Engineer: The target is a peroxiredoxin from the Terrabacteria group.

Target sequence: MSDQSLHELPPDLPAPEDDGAADGLEGRAVPAIALESTTGEKVDLATAGQGTLVVYVYPRTGTPGQPLPPGWQQAPGAFGCTAENCAFRDHARQLAEVGARVLGVSAQPLGEQLEFAAREQMPYPLLNDSRLALAETLALPTFEIAGMRLYRRLTFVAHRGKIERVFYPVFPPDEHPRDVVAWLAERKLR

Starting minibinder: DDELADLLYRIYRVMVDNGYSEEAYEYIYKLYERVKAGGSLSEIQIRDLRALYNYLKDEVDAQ

Structure prediction before any mutation:
């Protein structure tokens, strides 16, 4: 019941606005930050970013049978983490075909990511940044809701240790992975 | 295989005992039934399940 709700986007979700928070990201080095992951291994972003790497940063996936936090559907860009993760999962082969590795990052509690990755059969690690190390190092945008500080939805593509492309704001979240695949496919043709 | 079925059962028990909803742990029981019937899981599924179990177990032990 709640799983099916989380996979579908409600109509009329408020679109996030570009507040300029990501304007300085393109060209920056991928930081040497090792994060816990859903496979039980730490992943160092700088090492992962030596090749072509897609990092999508998302607020928080829901848990089946638990209500959404108060105000979640009204907070621009908050709803849709399950849809986004599942869409990236469904495009994982296409991303690999264009030479990209993909990783998801969230500041939500690690246990929620572990449960989500197992249930949704994610074919790559989801990384935990509950300490907000990326916000500190890269000035990634965050917001507060229901006593939590969470990342705003953002994707960056890194190559050879540098951020080449930033997608921000991301909306709608379920269509976004297709756009990332398309951008990478056109880049590879050049 | 008996080791994977045991892992799934242990995850199921920890989730039930720590207040997860049925919607959250229902898939564990379905995987358990599939493995008992001779089904298999992918390598990353097994790693994710072991990581989940270790996390849940560590949380219980820290209480």
């Amino acid at each position: 019941m709640s799983d099916q709700s989380l996979h579908e986007l409600p109509p009329d979700l408020p679109a996030p606005e570009d507040d300029g928070a990501a304007d300085g990201l393109e060209g920056r080095a991928v930081p040497a930050i090792a994060l816990e992951s859903t496979t039980g291994e730490k992943v160092d972003l700088a090492t992962a970013g030596q090749g072509t790497l897609v990092v999508y940063v998302y607020p928080r996936t829901g848990t089946p049978g638990q209500p959404l936090p108060p105000g979640w559907q009204q907070a621009p860009g908050a709803f849709g983490c399950t849809a986004e993760n599942c869409a990236f999962r469904d495009h994982a082969r296409q991303l690999a075909e264009v030479g990209a590795r993909v990783l998801g990052v969230s500041a939500q509690p690690l246990g929620e990511q572990l449960e989500f990755a197992a249930r949704e059969q994610m074919p790559y690690p989801l990384l935990n940044d509950s300490r907000l190390a990326l916000a500190e190092t890269l000035a990634l945008p965050t917001f507060e809701i229901a006593g939590m500080r969470l990342y705003r939805r953002l994707t960056f593509v890194a190559h050879r240790g540098k951020i080449e492309r930033v997608f921000y704001p991301v909306f709608p979240p379920d269509e976004h992975p297709r756009d990332v695949v398309a951008w990478l496919a056109e880049r590879k043709l050049r | 295989d008996d080791e994977l079925a045991d892992l799934l059962y242990r995850i199921y028990r920890v989730m039930v005992d720590n207040g997860y909803s049925e919607e959250a742990y229902e898939y564990i029981y379905k995987l358990y039934e599939r493995v008992k019937a001779g089904g298999s899981l992918s390598e990353i599924q097994i790693r994710d399940l072991r990581a989940l179990y270790n996390y849940l177990k560590d949380e219980v032990d820290a209480q």

Analyst: All the structures and binding outcomes here are computed, not measured.

Engineer: Would the E23V variant be a stronger or a weaker candidate for binding the target?

Analyst: Far weaker, the prediction says. Glu23, in the binder's second helix, rests against a target loop at Pro64 and Gly65. With valine, the binder has no reliable placement on the target. A short, branched side chain may fail to reach that loop, and it also suits a helix less well. Glu23 stays.

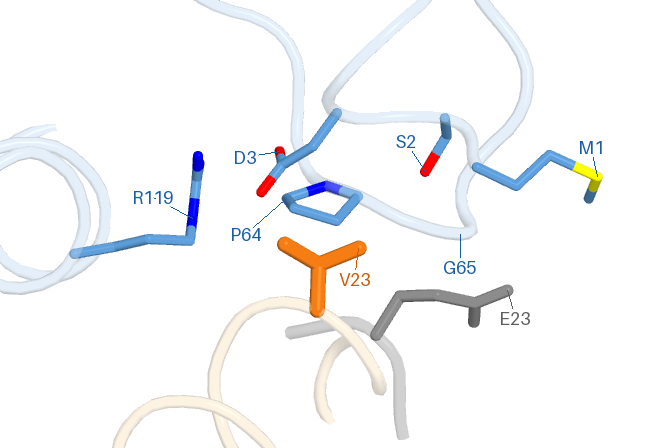
E23V laid onto the earlier pose near target Pro64 and Gly65, with the old side chain gray, the new one orange and target residues blue. Only one of the repeated predictions is pictured each time, with dashes for its possible hydrogen bonds; the text counts only contacts that most of the models share.

Engineer: Is the Y55R variant expected to bind the target worse?

Analyst: Yes, much worse. Tyr55, in the binder's third helix, covers Leu110, Gly111 and Leu114 on a target helix. Glycine's lack of a side chain probably leaves room for a flat ring between the leucines. Flexible, charged arginine is a poor match for such a greasy patch, and no convincing complex emerges. The tyrosine is kept.

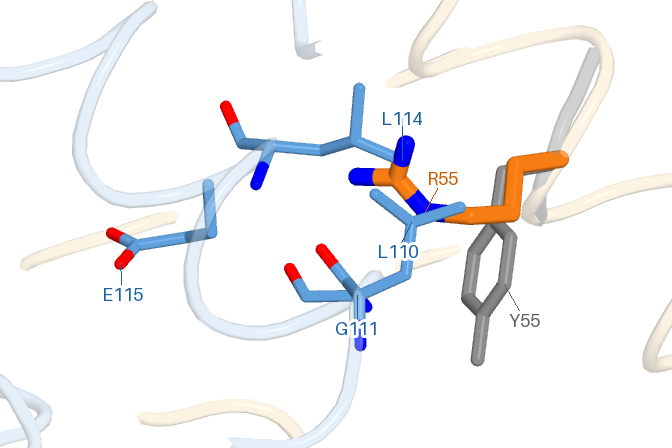
Y55R on the earlier pose, beside target Leu110, Gly111 and Leu114.

Engineer: Is predicted binding lost with R13K/Y27F?

Analyst: No, it's gained, and this becomes the working design. Binder position 13, in the first helix, has no lasting target contact as either residue. In the second helix, Phe27 lies against target Ala118 and Arg119 as the tyrosine did, so the hydroxyl looks dispensable. Elsewhere, binder Arg47 picks up target Thr39, while binder Ile44 lets go of target Thr39 and Tyr124. Since the mutations arrive together, neither can take the credit alone.

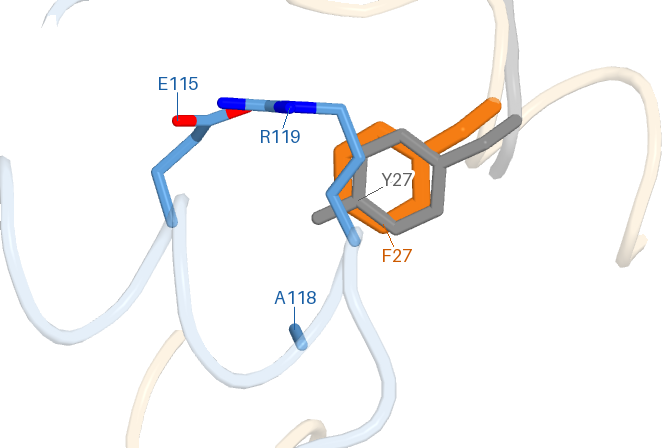
Y27F beside target Glu115, Ala118 and Arg119.

Engineer: Which direction does the modelled affinity move with A51L?

Analyst: Sharply downward, so Ala51 stays. This third-helix alanine sits against target Thr39, and leucine reaches Gly40 as well. Binder Asp48 and Leu52 gain contacts with target Ala118 and Glu115 respectively, but binder Ile44 loses target Pro123. The extra bulk may shift how the helix sits, and added contacts need not mean a better fit.

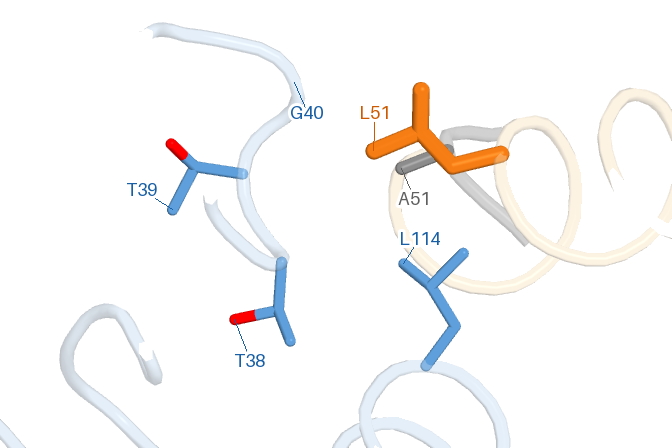
A51L beside target Thr38, Thr39 and Gly40.

Engineer: Would F27D/I44Q make a stronger or a weaker candidate?

Analyst: A much weaker one by prediction, and it is set aside. The binder's Phe27 meets target Ala118 and Arg119, and its Ile44, in the third helix, meets target Pro123. With both made polar, no dependable binding arrangement appears. Aspartate might seem a good partner for Arg119, but nonpolar packing probably matters more, though this trial can't separate the two mutations.

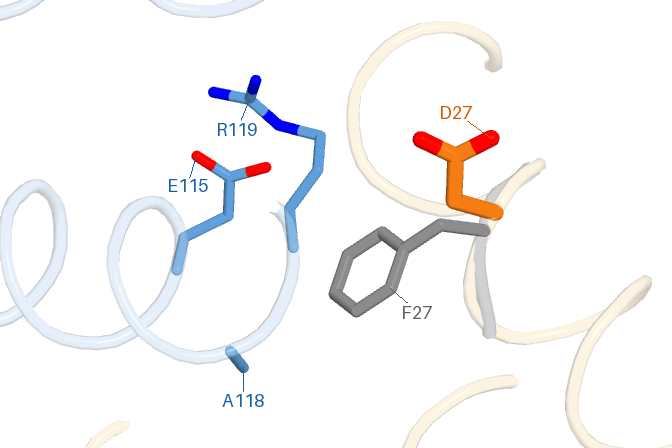
F27D on the earlier pose, near target Ala118 and Arg119.

Engineer: Is A24Q predicted to bind the target worse?

Analyst: No, better. Ala24, in the binder's second helix, only grazes target Thr63, Pro64 and Glu115, whereas glutamine settles against Thr63. The longer side chain plausibly spans a gap, with an amide that suits these partly polar surroundings. Gln24 joins the working design.

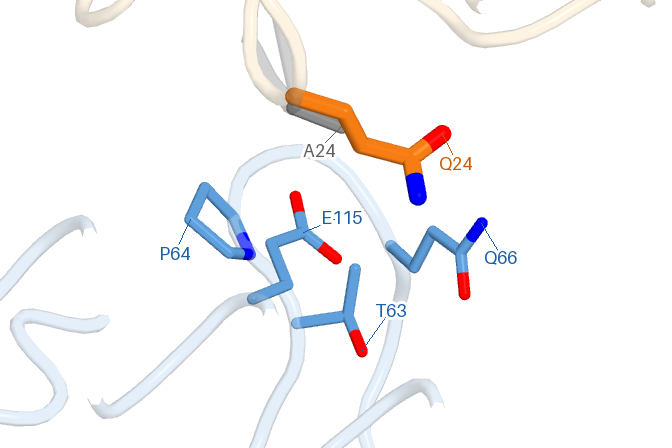
A24Q beside target Thr63, Pro64 and Glu115.

Engineer: Is binding lost with Y55S?

Analyst: Yes, predicted binding declines steeply. The binder gives up the ring that covers target Leu110, Gly111 and Leu114, and it can no longer be placed with confidence. Serine is presumably too small and polar to bury those leucines. Tyr55 remains.

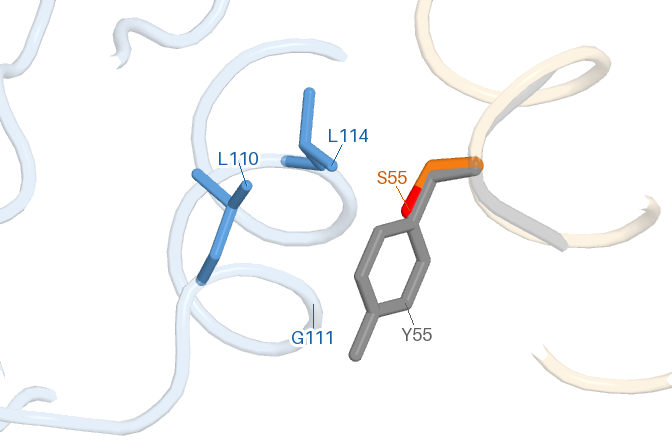
Y55S on the earlier pose, facing target Leu110, Gly111 and Leu114.

Engineer: Which way does affinity move with I44M/Q45Y?

Analyst: Far downward in the prediction, so neither is kept. Binder Ile44 leans on target Pro123, while binder Gln45 both touches and hydrogen-bonds to target Gln121. The variant yields no trustworthy complex. Tyrosine may be too large to reproduce the amide's bond, and methionine is floppier than isoleucine, but either mutation could be responsible.

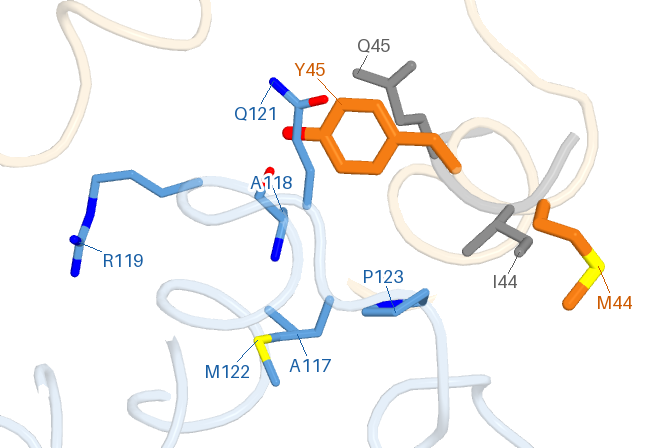
I44M/Q45Y on the earlier pose, near target Gln121, Met122 and Pro123.

Engineer: Would F27L be a stronger or a weaker candidate?

Analyst: Far weaker, as modelled. Phe27's contacts with target Ala118 and Arg119 give way to an uncertain placement of the whole binder. Leucine is hydrophobic too, so greasiness alone seems insufficient. The site probably needs the reach and flat face of a ring, and the working design keeps Phe27.

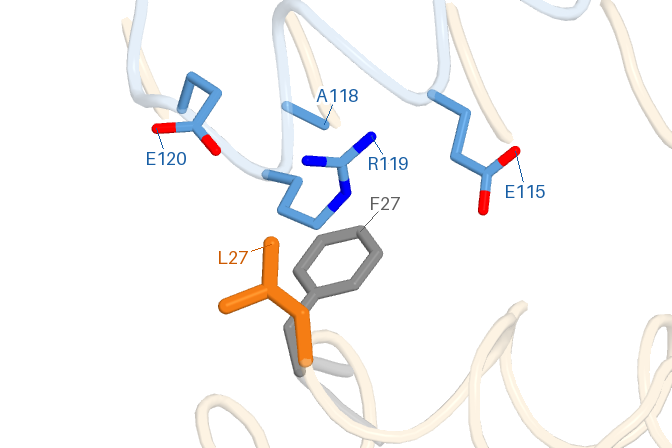
F27L on the earlier pose, beside target Ala118 and Arg119.

Engineer: Is the A51G variant going to bind worse?

Analyst: Yes, it is predicted to be much worse. Glycine removes the binder methyl group that touches target Thr39, and no clear binding mode remains. It may also loosen the third helix. With leucine faring badly as well, the position seems to need something small that still supports a helix, so alanine stays.

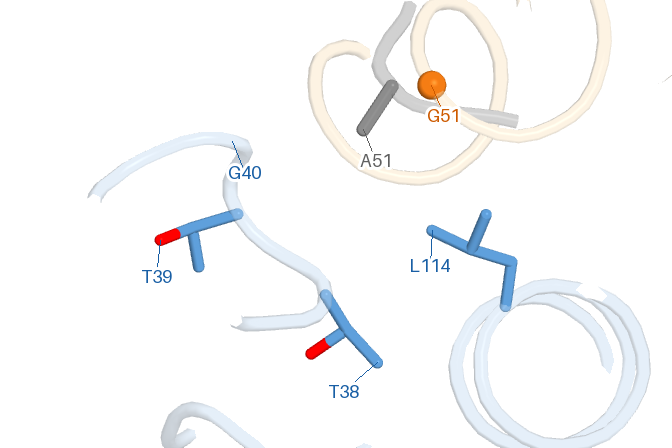
A51G near target Thr38, Thr39 and Gly40.

Engineer: Is binding lost with Y55H?

Analyst: No, predicted binding is about preserved. The binder's His55 covers the same target residues as tyrosine: Leu110, Gly111 and Leu114. Histidine is fairly polar, so set beside arginine and serine, this suggests that the flat ring is what counts. With no clear gain, the working design retains Tyr55.

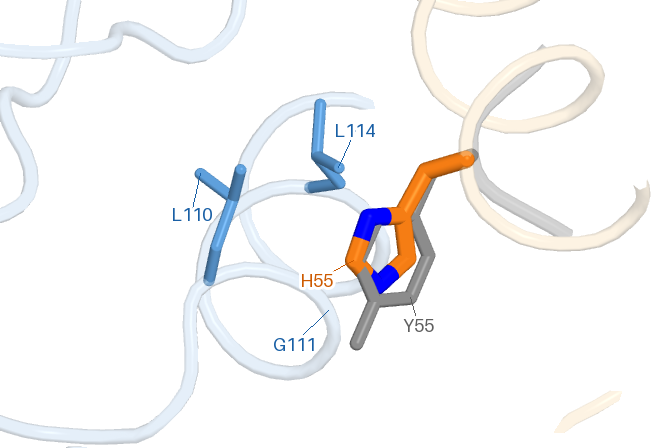
Y55H against target Leu110, Gly111 and Leu114.

Engineer: Which direction does computed affinity take with M15G/D48K?

Analyst: Downward, and the pair is dropped. Met15, in the binder's first helix, just brushes target Glu115, and glycine makes no stable contact. Asp48, in its third helix, skims target Thr38, Thr39, Ala117 and Met122, whereas lysine presses on Ala117 and hydrogen-bonds to the Met122 backbone.

Binder Tyr20 and Ile44 also gain target Glu115 and Thr39 respectively, and binder Ser21 bonds to the target's Pro64 backbone. However, binder Glu23 loses target Gly65, and binder Gln45 loses its bond to target Gln121. Those losses, or a helix weakened by glycine, may outweigh the gains.

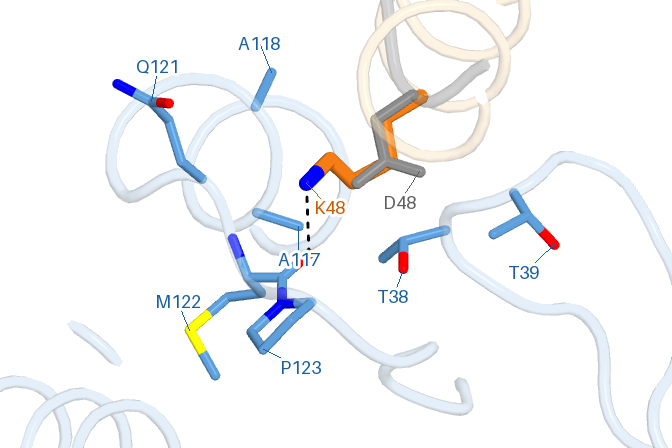
D48K among target Thr38, Thr39, Ala117 and Met122.

Engineer: Would L49F/A51P be a stronger or a weaker candidate?

Analyst: Much weaker, according to the prediction, so both are left out. Binder Leu49 has only a glancing contact with target Ala118, and binder Ala51 touches target Thr39. The variant finds no well-defined position on the target. Proline lacks the backbone hydrogen that a helix bonds through, making it a natural suspect, though the bulkier phenylalanine could contribute.

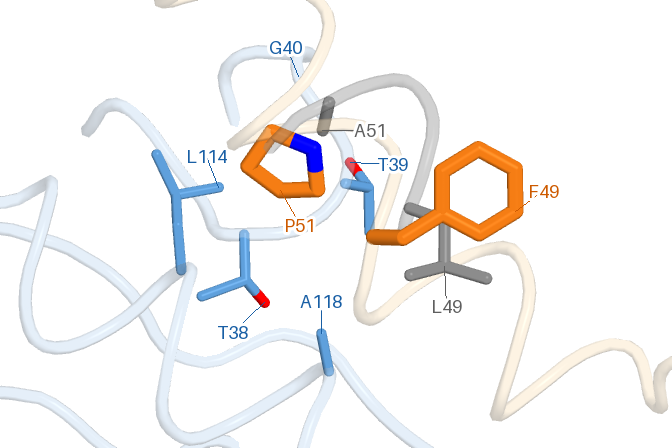
L49F/A51P on the earlier pose, near target Thr39 and Ala118.

Engineer: Is M15Q/Q24H expected to bind worse?

Analyst: Yes, far worse. In the working design, Met15 lightly touches target Glu115 and Gln24 rests on target Thr63. After the swap, the complex is too uncertain to read contacts from. Histidine may fit the loop less well than flexible glutamine, or losing methionine may disturb the binder's own packing. Neither mutation goes forward.

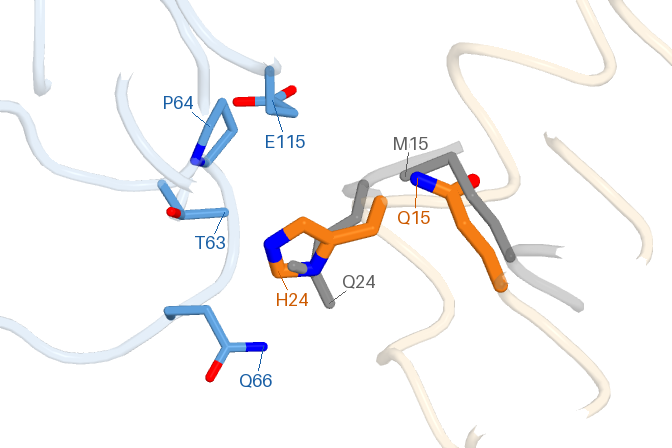
M15Q/Q24H near target Thr63, Pro64 and Glu115.

Engineer: Is binding lost with L52I?

Analyst: Yes, modelled binding falls a long way, and Leu52 stays. Both side chains reach target Leu114 from the binder's third helix. Binder Ser21 and Gln24 gain hydrogen bonds to the target's Pro64 backbone and Glu115 respectively, and binder Asp48 meets target Ala118. But binder Gln45 loses both its bond and its packing with target Gln121. Isoleucine branches closer to the backbone and may nudge the helix, though the contacts don't fully explain so large a drop.

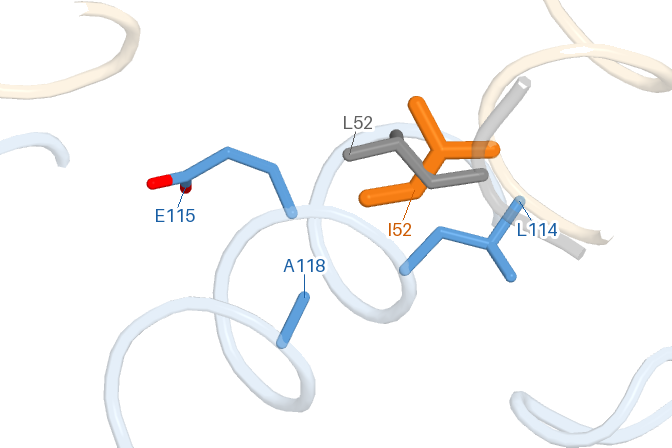
L52I beside target Leu114, Glu115 and Ala118.

Engineer: Which direction does the affinity move with D48T?

Analyst: Upward, by prediction, and Thr48 enters the working design. The binder's aspartate hardly engages target Thr38, Thr39, Ala117 and Met122, while threonine nestles against target Ala117 and Ala118. Its methyl group likely suits those alanines, and a neutral side chain is cheaper to bury. Lysine also reached Ala117, but it carried a charge and came with a second mutation.

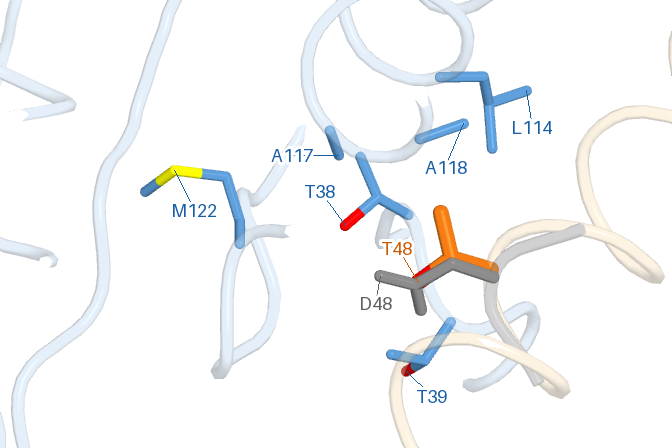
D48T among target Thr39, Ala117, Ala118 and Met122.

Engineer: Would Y55F be a stronger or a weaker candidate?

Analyst: Neither; the prediction makes it roughly equivalent. The binder's Phe55 lies over target Leu110, Gly111 and Leu114 just as tyrosine does, which again points to the ring and suggests the hydroxyl adds little. Tyr55 is retained.

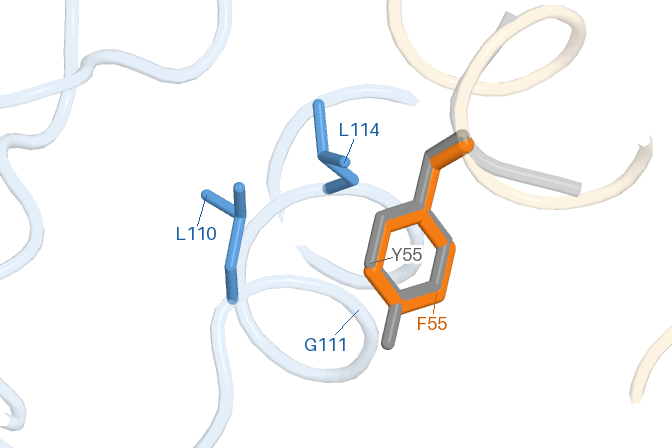
Y55F against target Leu110, Gly111 and Leu114.

Engineer: Is L49S/L52Q going to bind the target worse?

Analyst: Yes, far worse as computed, and it isn't adopted. Binder Leu49 only skirts target Ala118, and serine holds no contact. Binder Leu52 sits on target Leu114, but glutamine meets Ala118 instead, with the binder in a different pose. Losing the leucine pairing may unseat the helix, although two polar substitutions could also weaken the binder's core.

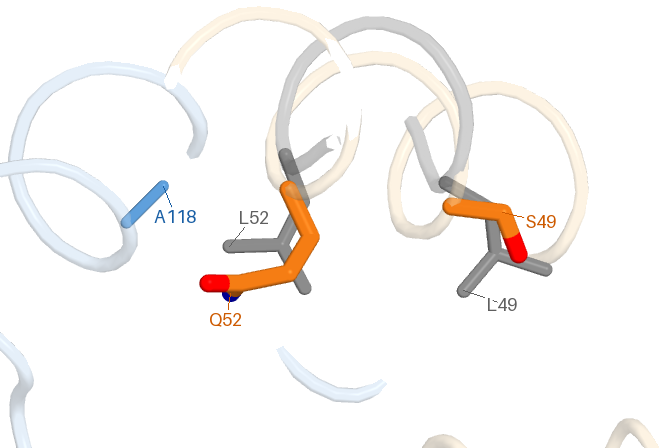
L49S/L52Q near target Ala118, with the old binder laid onto the new pose.

Engineer: Which design comes out best overall?

Analyst: The one carrying R13K/A24Q/Y27F/D48T. It is predicted to bind far better than the starting design, and its interface is modelled with confidence.

Final sequence: DDELADLLYRIYKVMVDNGYSEEQYEFIYKLYERVKAGGSLSEIQIRTLRALYNYLKDEVDAQ

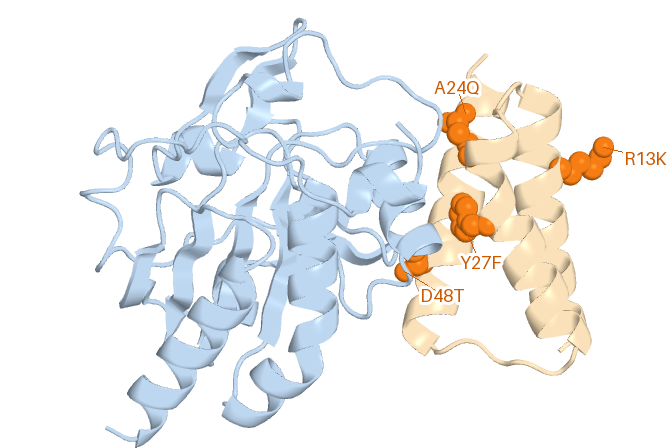
The whole final complex, with the target pale blue, the binder pale orange and the side chains of R13K/A24Q/Y27F/D48T as orange spheres.

Engineer: What does this target want from a binder?

Analyst: The predictions favor close packing along the target helix from Leu110 to Arg119. That means a ring at binder position 55 over Leu110, Gly111 and Leu114, where tyrosine, histidine and phenylalanine serve about equally, and another ring at 27 against Ala118 and Arg119. Between them, they favor leucine at 52 on target Leu114 and small, neutral threonine at 48 on target Ala117 and Ala118.

Around that center, they favor mostly longer polar side chains. Binder Glu23 and Gln24 reach the target loop from Thr63 to Gly65, and binder Gln45 and Arg34 hydrogen-bond to target Gln121. Binder Arg47 touches target Thr39 and forms a salt bridge with target Glu41, while binder Ile44 adds nonpolar contact with target Pro123. Positions 34, 44, 45 and 47 are never varied alone, so their needs are less certain.

The predictions argue against removing either ring, putting valine at 23 or isoleucine at 52, and making Ala51 bulkier or smaller. Variants that put glycine or proline into the helices, or make pairs of hydrophobic residues polar, also fare poorly. New contacts alone are no guide, since both variants that gain some while losing the bond from binder Gln45 to target Gln121 are predicted to bind worse.